# Minibinder design against a DNA breaking-rejoining protein

The starting design is a helical, 94-residue minibinder that rests mainly through helices 4 and 5 on its target, a DNA breaking-rejoining protein from Alphaproteobacteria. Nothing here is measured: structures and binding outcomes are all model predictions.

Target: MTRVWTSVAIALLAAMPAFAGDLRTETVHFPARQSGTTISDSIKGYQSVAYELGAAQGQTMVVDFATSNPSAYFNVYAPGKGPGDAAMYVGAASGNRFEGTLPAAGDYTVSVYLYRSAARRDEVADYTLDIGIDR

Starting design: DEEFEDFVRLAKEDYPDDEEAQELAKQLENAEDDREQEQAFIELAKRLLKNPEKMTPRLIQAFAQIVSTVNYDEKASDDFVDVMEDFLEVIKKR

In silico complex, binder last:
Amino acid sequence: MTRVWTSVAIALLAAMPAFAGDLRTETVHFPARQSGTTISDSIKGYQSVAYELGAAQGQTMVVDFATSNPSAYFNVYAPGKGPGDAAMYVGAASGNRFEGTLPAAGDYTVSVYLYRSAARRDEVADYTLDIGIDR
Amino acid sequence: DEEFEDFVRLAKEDYPDDEEAQELAKQLENAEDDREQEQAFIELAKRLLKNPEKMTPRLIQAFAQIVSTVNYDEKASDDFVDVMEDFLEVIKKR
């Protein structure tokens, strides 16, 4: 017997490649002597992108997300977590700007995706993603 | 699992005088299989969305964690996906 919540947690491991469409993973590189960068890209349907960057405990991360599609969102995941796991920031609830002190050192992930109803309609999102790490 | 428990607890706390919400939260808490869980969640979410101004930021966060995981759950029904879209539309208007 499986509860929906238990199924949701288990399905996170199984759902990514068979269901969610095409996930790209990209490493974020800051320009020399800079602590931030701006990324511009586009996704359609079930496409999503996971942007990975390393940070130290106690640093402040800022993410500013702007998009052509109000059903496109971003999440932030702590080290060891990624799309499908519990997020440390859910842009859908808290808005298109994240600013937070990072609780652990390691590789953080910023994901961009269309919510599943919009993905099912094969919608397109153009976006910009400003990511910065401060001392 | 922790997000689910938080959602049920926070729904009860934010809607203390809504007898229907209290009963639906109990049904969700006591659900014995996936179908019961999904249906109880859908009905509770619809009830909460009738008075979205009562949602505290913590309940909104718990709701949004569920939205995030539903995006990757191939077993989620269209009704489940659709009630989460309704939630997203409601919080955008606030």

Binder helix 4 lies across the target's V90, A93 and Y115, and the following loop hydrogen-bonds to target R116. Helix 5 covers target Y73 and Y115, while its acidic side chains pair with target R120 and R121. Each mutant is compared with its parent, the best design so far.

## 1. A76Y+L88W

Binder A76, in the loop, grazes target R116, and L88 in helix 5 rests against target Y73 and Y115. The mutant ranks worse. Y76 makes a backbone hydrogen bond to target R116, while W88 lies against target A92 and A93 in a shifted pose. Added bulk at either position may disturb the fit.

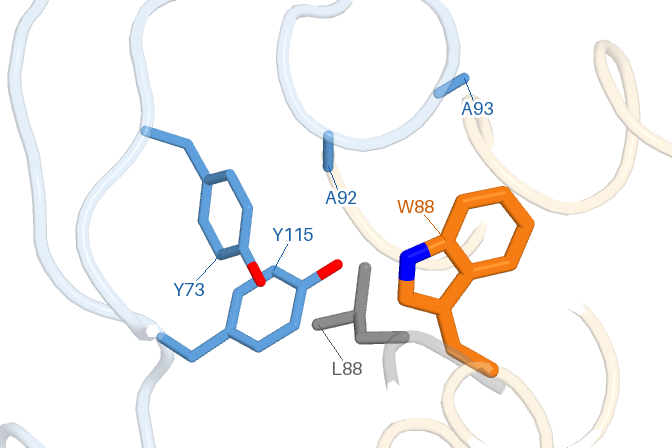
Binder L88W, with the old side chain gray, the new one orange, and target Y73, A92, A93 and Y115 blue. Here and below, any dashes link polar atoms that lie close in one sampled model; the text follows the consensus of the predictions, so the two can differ.

## 2. F4Y+E85T

Binder F4 in helix 1 touches target W5. E85 in helix 5 hydrogen-bonds to target S117 and forms a salt bridge with target R121. The modelled interaction gets much weaker. Y4 has no stable contact, and T85 only brushes target Y115 and S117. Losing glutamate's charge and reach is a plausible cause, though it is not isolated.

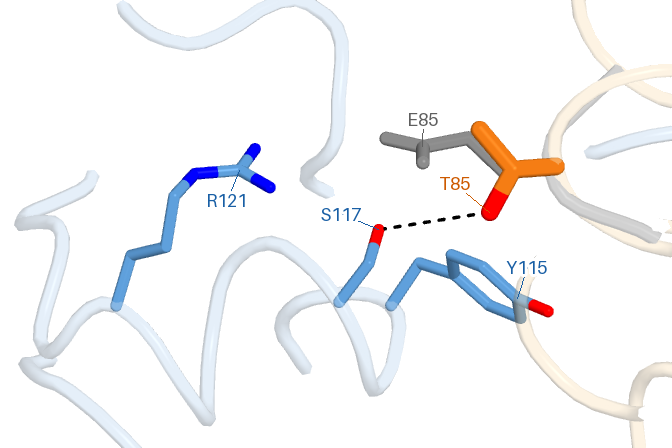
Binder E85T beside target Y115, S117 and R121.

## 3. D1N+D34Q

Neither binder D1, at the N-terminus, nor D34, in helix 3, keeps contact with the target. This pair ranks better and becomes the parent. The new amides make no lasting contact either, but the pose shifts: binder D78 gains a salt bridge to target R116, and E85 settles against target Y115. Any benefit from removing these charges appears indirect.

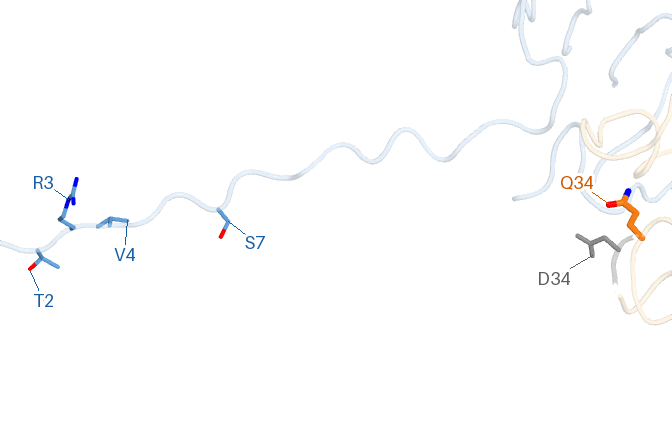
Binder D34Q with target T2, R3, V4 and S7.

## 4. Y72V+E74L

Binder Y72, ending helix 4, lies against target P17, P83 and G84; loop residue E74 touches target A18. The result ranks far worse. The binder cannot be placed reliably, so its new contacts are unknown. Valine may be too small to replace the aromatic ring, although E74L could also be responsible.

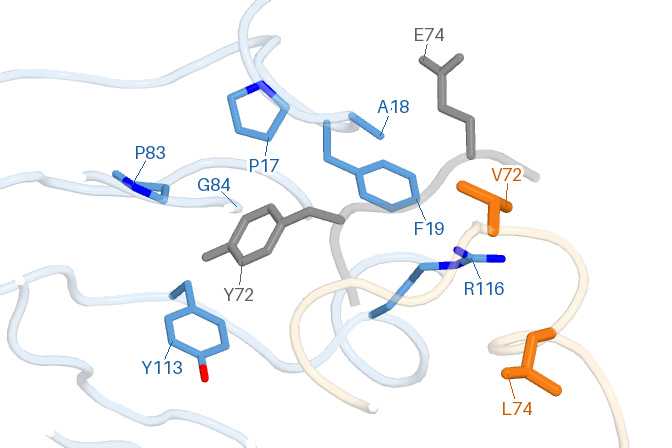
Binder Y72V+E74L laid onto the parent's pose, near target P17, A18, P83 and G84.

## 5. A76N

The backbone of binder A76 hydrogen-bonds to target R116 in the parent. With asparagine, the modelled interaction gets weaker. That bond survives, but binder S68 loses its contacts with target N75 and V90, suggesting that a larger loop residue alters how helix 4 sits.

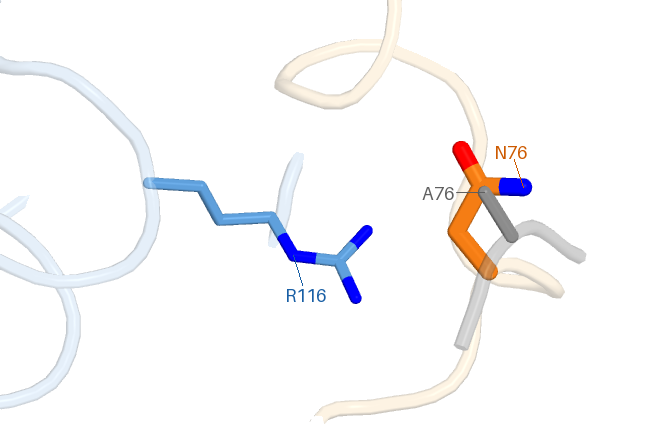
Binder A76N next to target R116.

## 6. Q65W+N71W+E74M+L88V

In helix 4, binder Q65 and N71 hydrogen-bond to the target backbone at A87 and R116, respectively. Binder E74 touches target A18, and L88 meets target A92 and A93. The mutant ranks far worse, with no dependable pose. Tryptophans may fit poorly where compact amides bond to backbone, but the four changes cannot be separated.

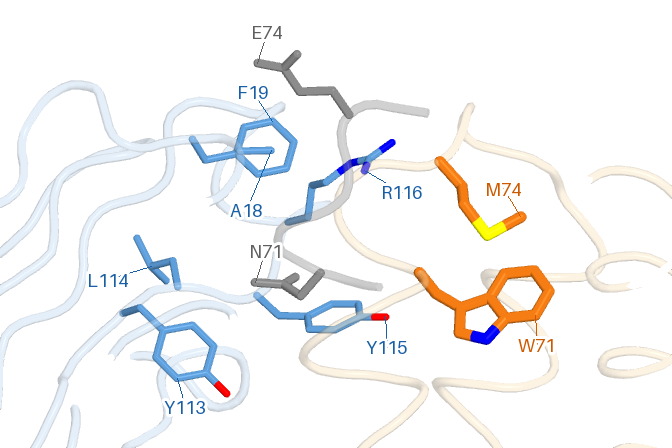
Binder N71W+E74M overlaid on the parent's pose, with target A18, Y115 and R116.

## 7. D73G+E85Q

Binder loop residue D73 bonds through its backbone to target R116. E85 hydrogen-bonds to target S71 and S117 and leans on target Y115. The modelled interaction becomes much weaker, and the placement is uncertain. Glycine may loosen the loop, while glutamine removes a charge near the target's arginines.

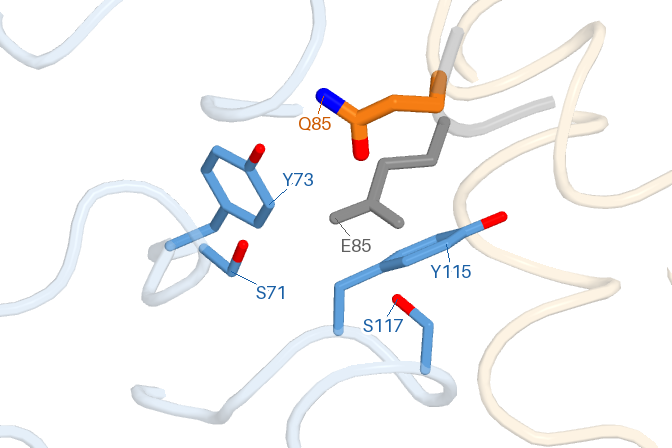
Binder E85Q laid onto the parent's pose, among target S71, Y73, Y115 and S117.

## 8. A64V+D82A

Binder A64 in helix 4 sits against target V90, and D82 in helix 5 pairs with target R120. This combination ranks far worse and yields no trustworthy pose. Crowding by the branched valine, loss of the salt bridge, or both could explain it.

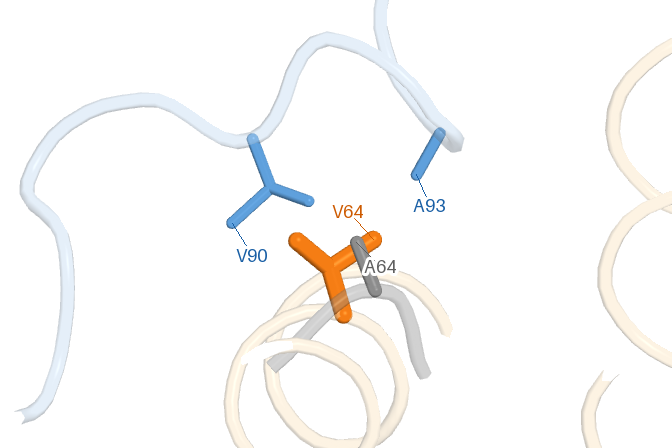
Binder A64V near target V90 and A93.

## 9. E3V+S68A+T69F+K92Q

Binder E3 and T69 skim target A86 and G84, respectively. S68 hydrogen-bonds to target N75 and touches target V90, while K92 hydrogen-bonds to target Y73. The ranking is about the same, so the parent stays. V3, A68 and F69 make little or no contact. Q92 keeps the bond to target Y73 and adds one to the backbone of target A92, perhaps offsetting the lost serine hydroxyl.

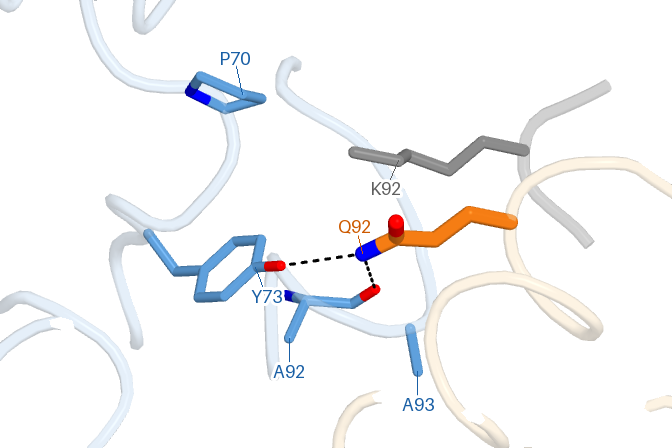
Binder K92Q with target P70, Y73, A92 and A93.

## 10. N71F+D73P+E85M+K92I

All four binder residues make hydrogen bonds: N71 and D73 to target R116, E85 to target S71 and S117, and K92 to target Y73. The modelled interaction is far weaker, and no reliable pose emerges. Nonpolar replacements probably dismantle much of this network, and proline may also constrain the loop.

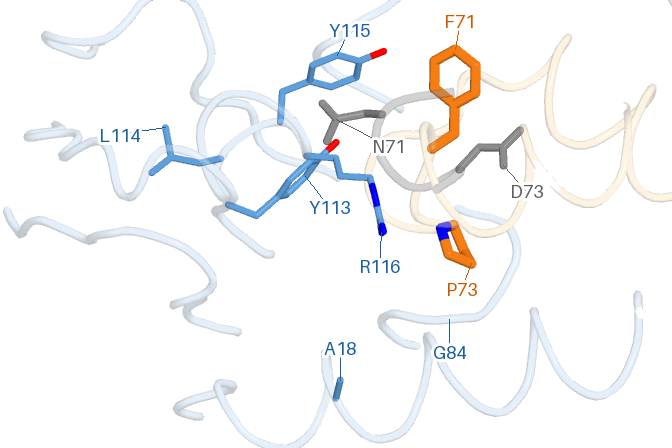
Binder N71F+D73P near target Y113, L114, Y115 and R116.

## 11. F80Y

Binder F80 in helix 5 has no persistent target contact. The mutant ranks better, and the change is carried forward. Y80 also stays off the target. Elsewhere, binder V70 and N71 gain hydrogen bonds to target R116 and L114, respectively, while other contacts lapse. The hydroxyl may adjust the binder's own packing; the contacts offer no clear explanation.

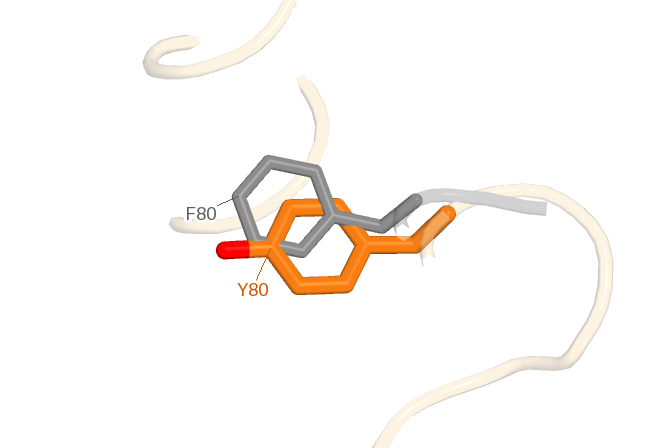
Binder F80Y, with no target residue close enough to draw.

## 12. A76F

Binder A76 still bonds through its backbone to target R116. Phenylalanine here ranks far worse. The bond remains, but the pose shifts, and binder V67 and V70 lose hold of target Y115 and R116. As with asparagine, the loop seems to accommodate extra size poorly.

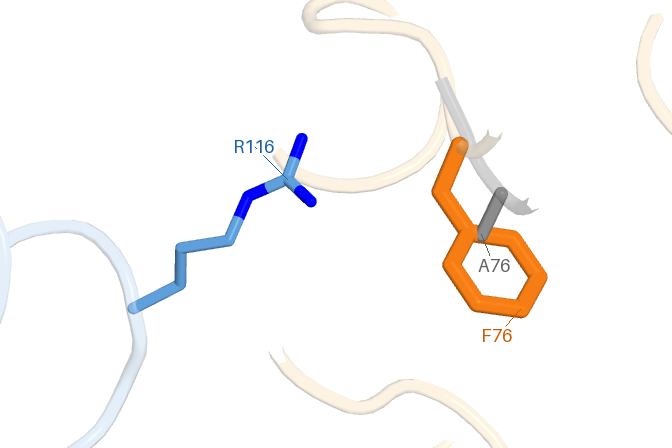
Binder A76F beside target R116, with the parent laid onto the new pose.

## 13. F4Y+E5Q+I60T+T69K

Binder F4 and E5 lack stable target contacts in this parent, while I60 and T69 in helix 4 graze target A93 and G84. The modelled interaction gets stronger, and all four changes enter the parent. Of the new residues, only T60 even brushes the target. Binder S68 regains its bond to target N75, and N71 rests against target Y113 and Y115, so helix 4 may be better seated. No single change can be credited.

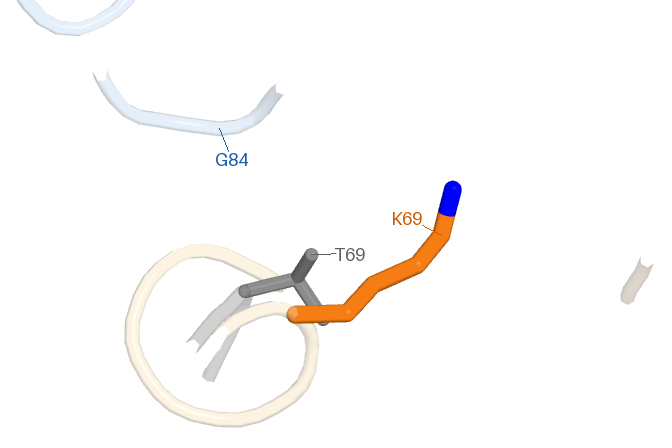
Binder T69K near target G84.

## 14. V70Q+A76D+S77W+L88V

Binder V70 and S77 lightly touch target R116, to which A76 bonds through its backbone. L88 lies against target Y73, A92 and A93. The mutant ranks far worse. D76 forms salt bridges with target R116 and R120, but binder D78 loses its bridge to R116, suggesting that the acids compete. Q70 makes a backbone bond to target R116, W77 finds no stable partner, and V88 meets target Y73 and Y115.

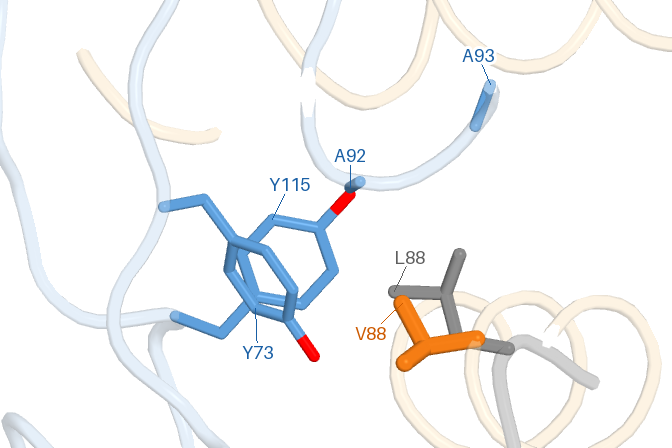
Binder L88V among target Y73, A92, A93 and Y115.

## 15. Y72F

Binder Y72 rests on target P83 and G84. Removing its hydroxyl leaves the modelled interaction essentially unchanged, and the parent is kept. F72 contacts target F19, P83 and Y113, so the ring probably matters more than the hydroxyl.

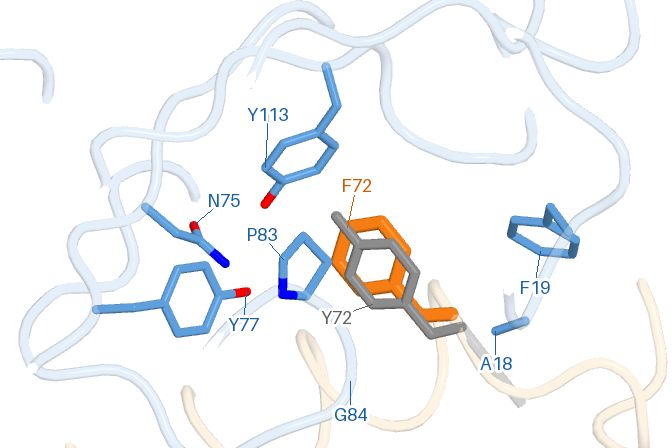
Binder Y72F with target F19, P83, G84 and Y113.

## 16. S68V+D82E

Binder S68 hydrogen-bonds to target N75 and touches target V90; D82 pairs with target R120. The modelled interaction weakens. V68 still meets target V90 but lacks the hydrogen bond, and the longer E82 switches to target R121. Since mutant 9 tolerates losing the serine hydroxyl, valine's branching or the altered salt bridge may matter more.

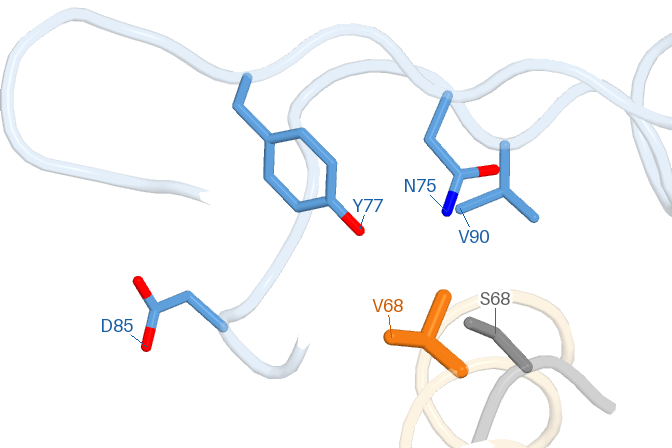
Binder S68V near target N75, Y77, D85 and V90.

## The final design and what the target favors

The best design is mutant 13, which carries D1N+F4Y+E5Q+D34Q+I60T+T69K+F80Y. It ranks far better than the start, and its interface is predicted with confidence.

Final design: NEEYQDFVRLAKEDYPDDEEAQELAKQLENAEDQREQEQAFIELAKRLLKNPEKMTPRLTQAFAQIVSKVNYDEKASDDYVDVMEDFLEVIKKR

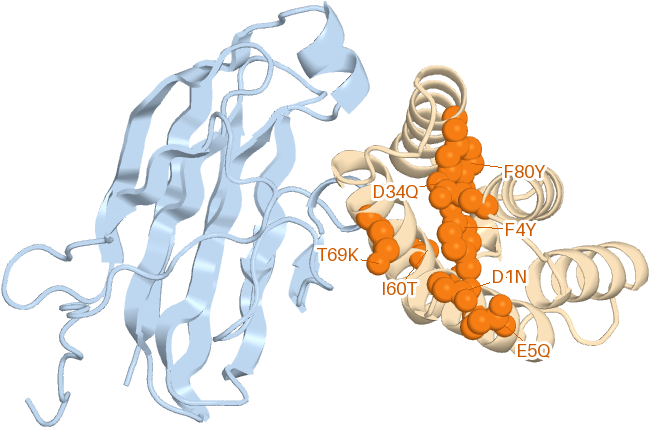
The final complex, with the target pale blue, the binder pale orange and side chains that differ from the start as orange spheres.

The predictions favor preserving the central interface, since every retained change lies at its edge or outside it. On binder helix 4, that means small A64 against target V90, nonpolar V67 against target Y115, and an aromatic ring at 72 beside target P83. Polar Q65, S68 and N71 supply hydrogen bonds to target A87, N75 and R116.

In the binder's loop, the favored arrangement keeps alanine at 76 and backbone bonds from D73 and A76 to target R116. On helix 5, acidic D78, D82 and E85 face the target's R116, R120 and R121. Aliphatic V81 and L88 cover target Y115 and Y73, and a long hydrogen-bond donor at 92 reaches target Y73.

The predictions disfavor enlarging binder A76. They also argue against bulky aromatics at 65 or 71, resizing L88, and neutralizing D82 or E85, although that evidence comes only from combined changes.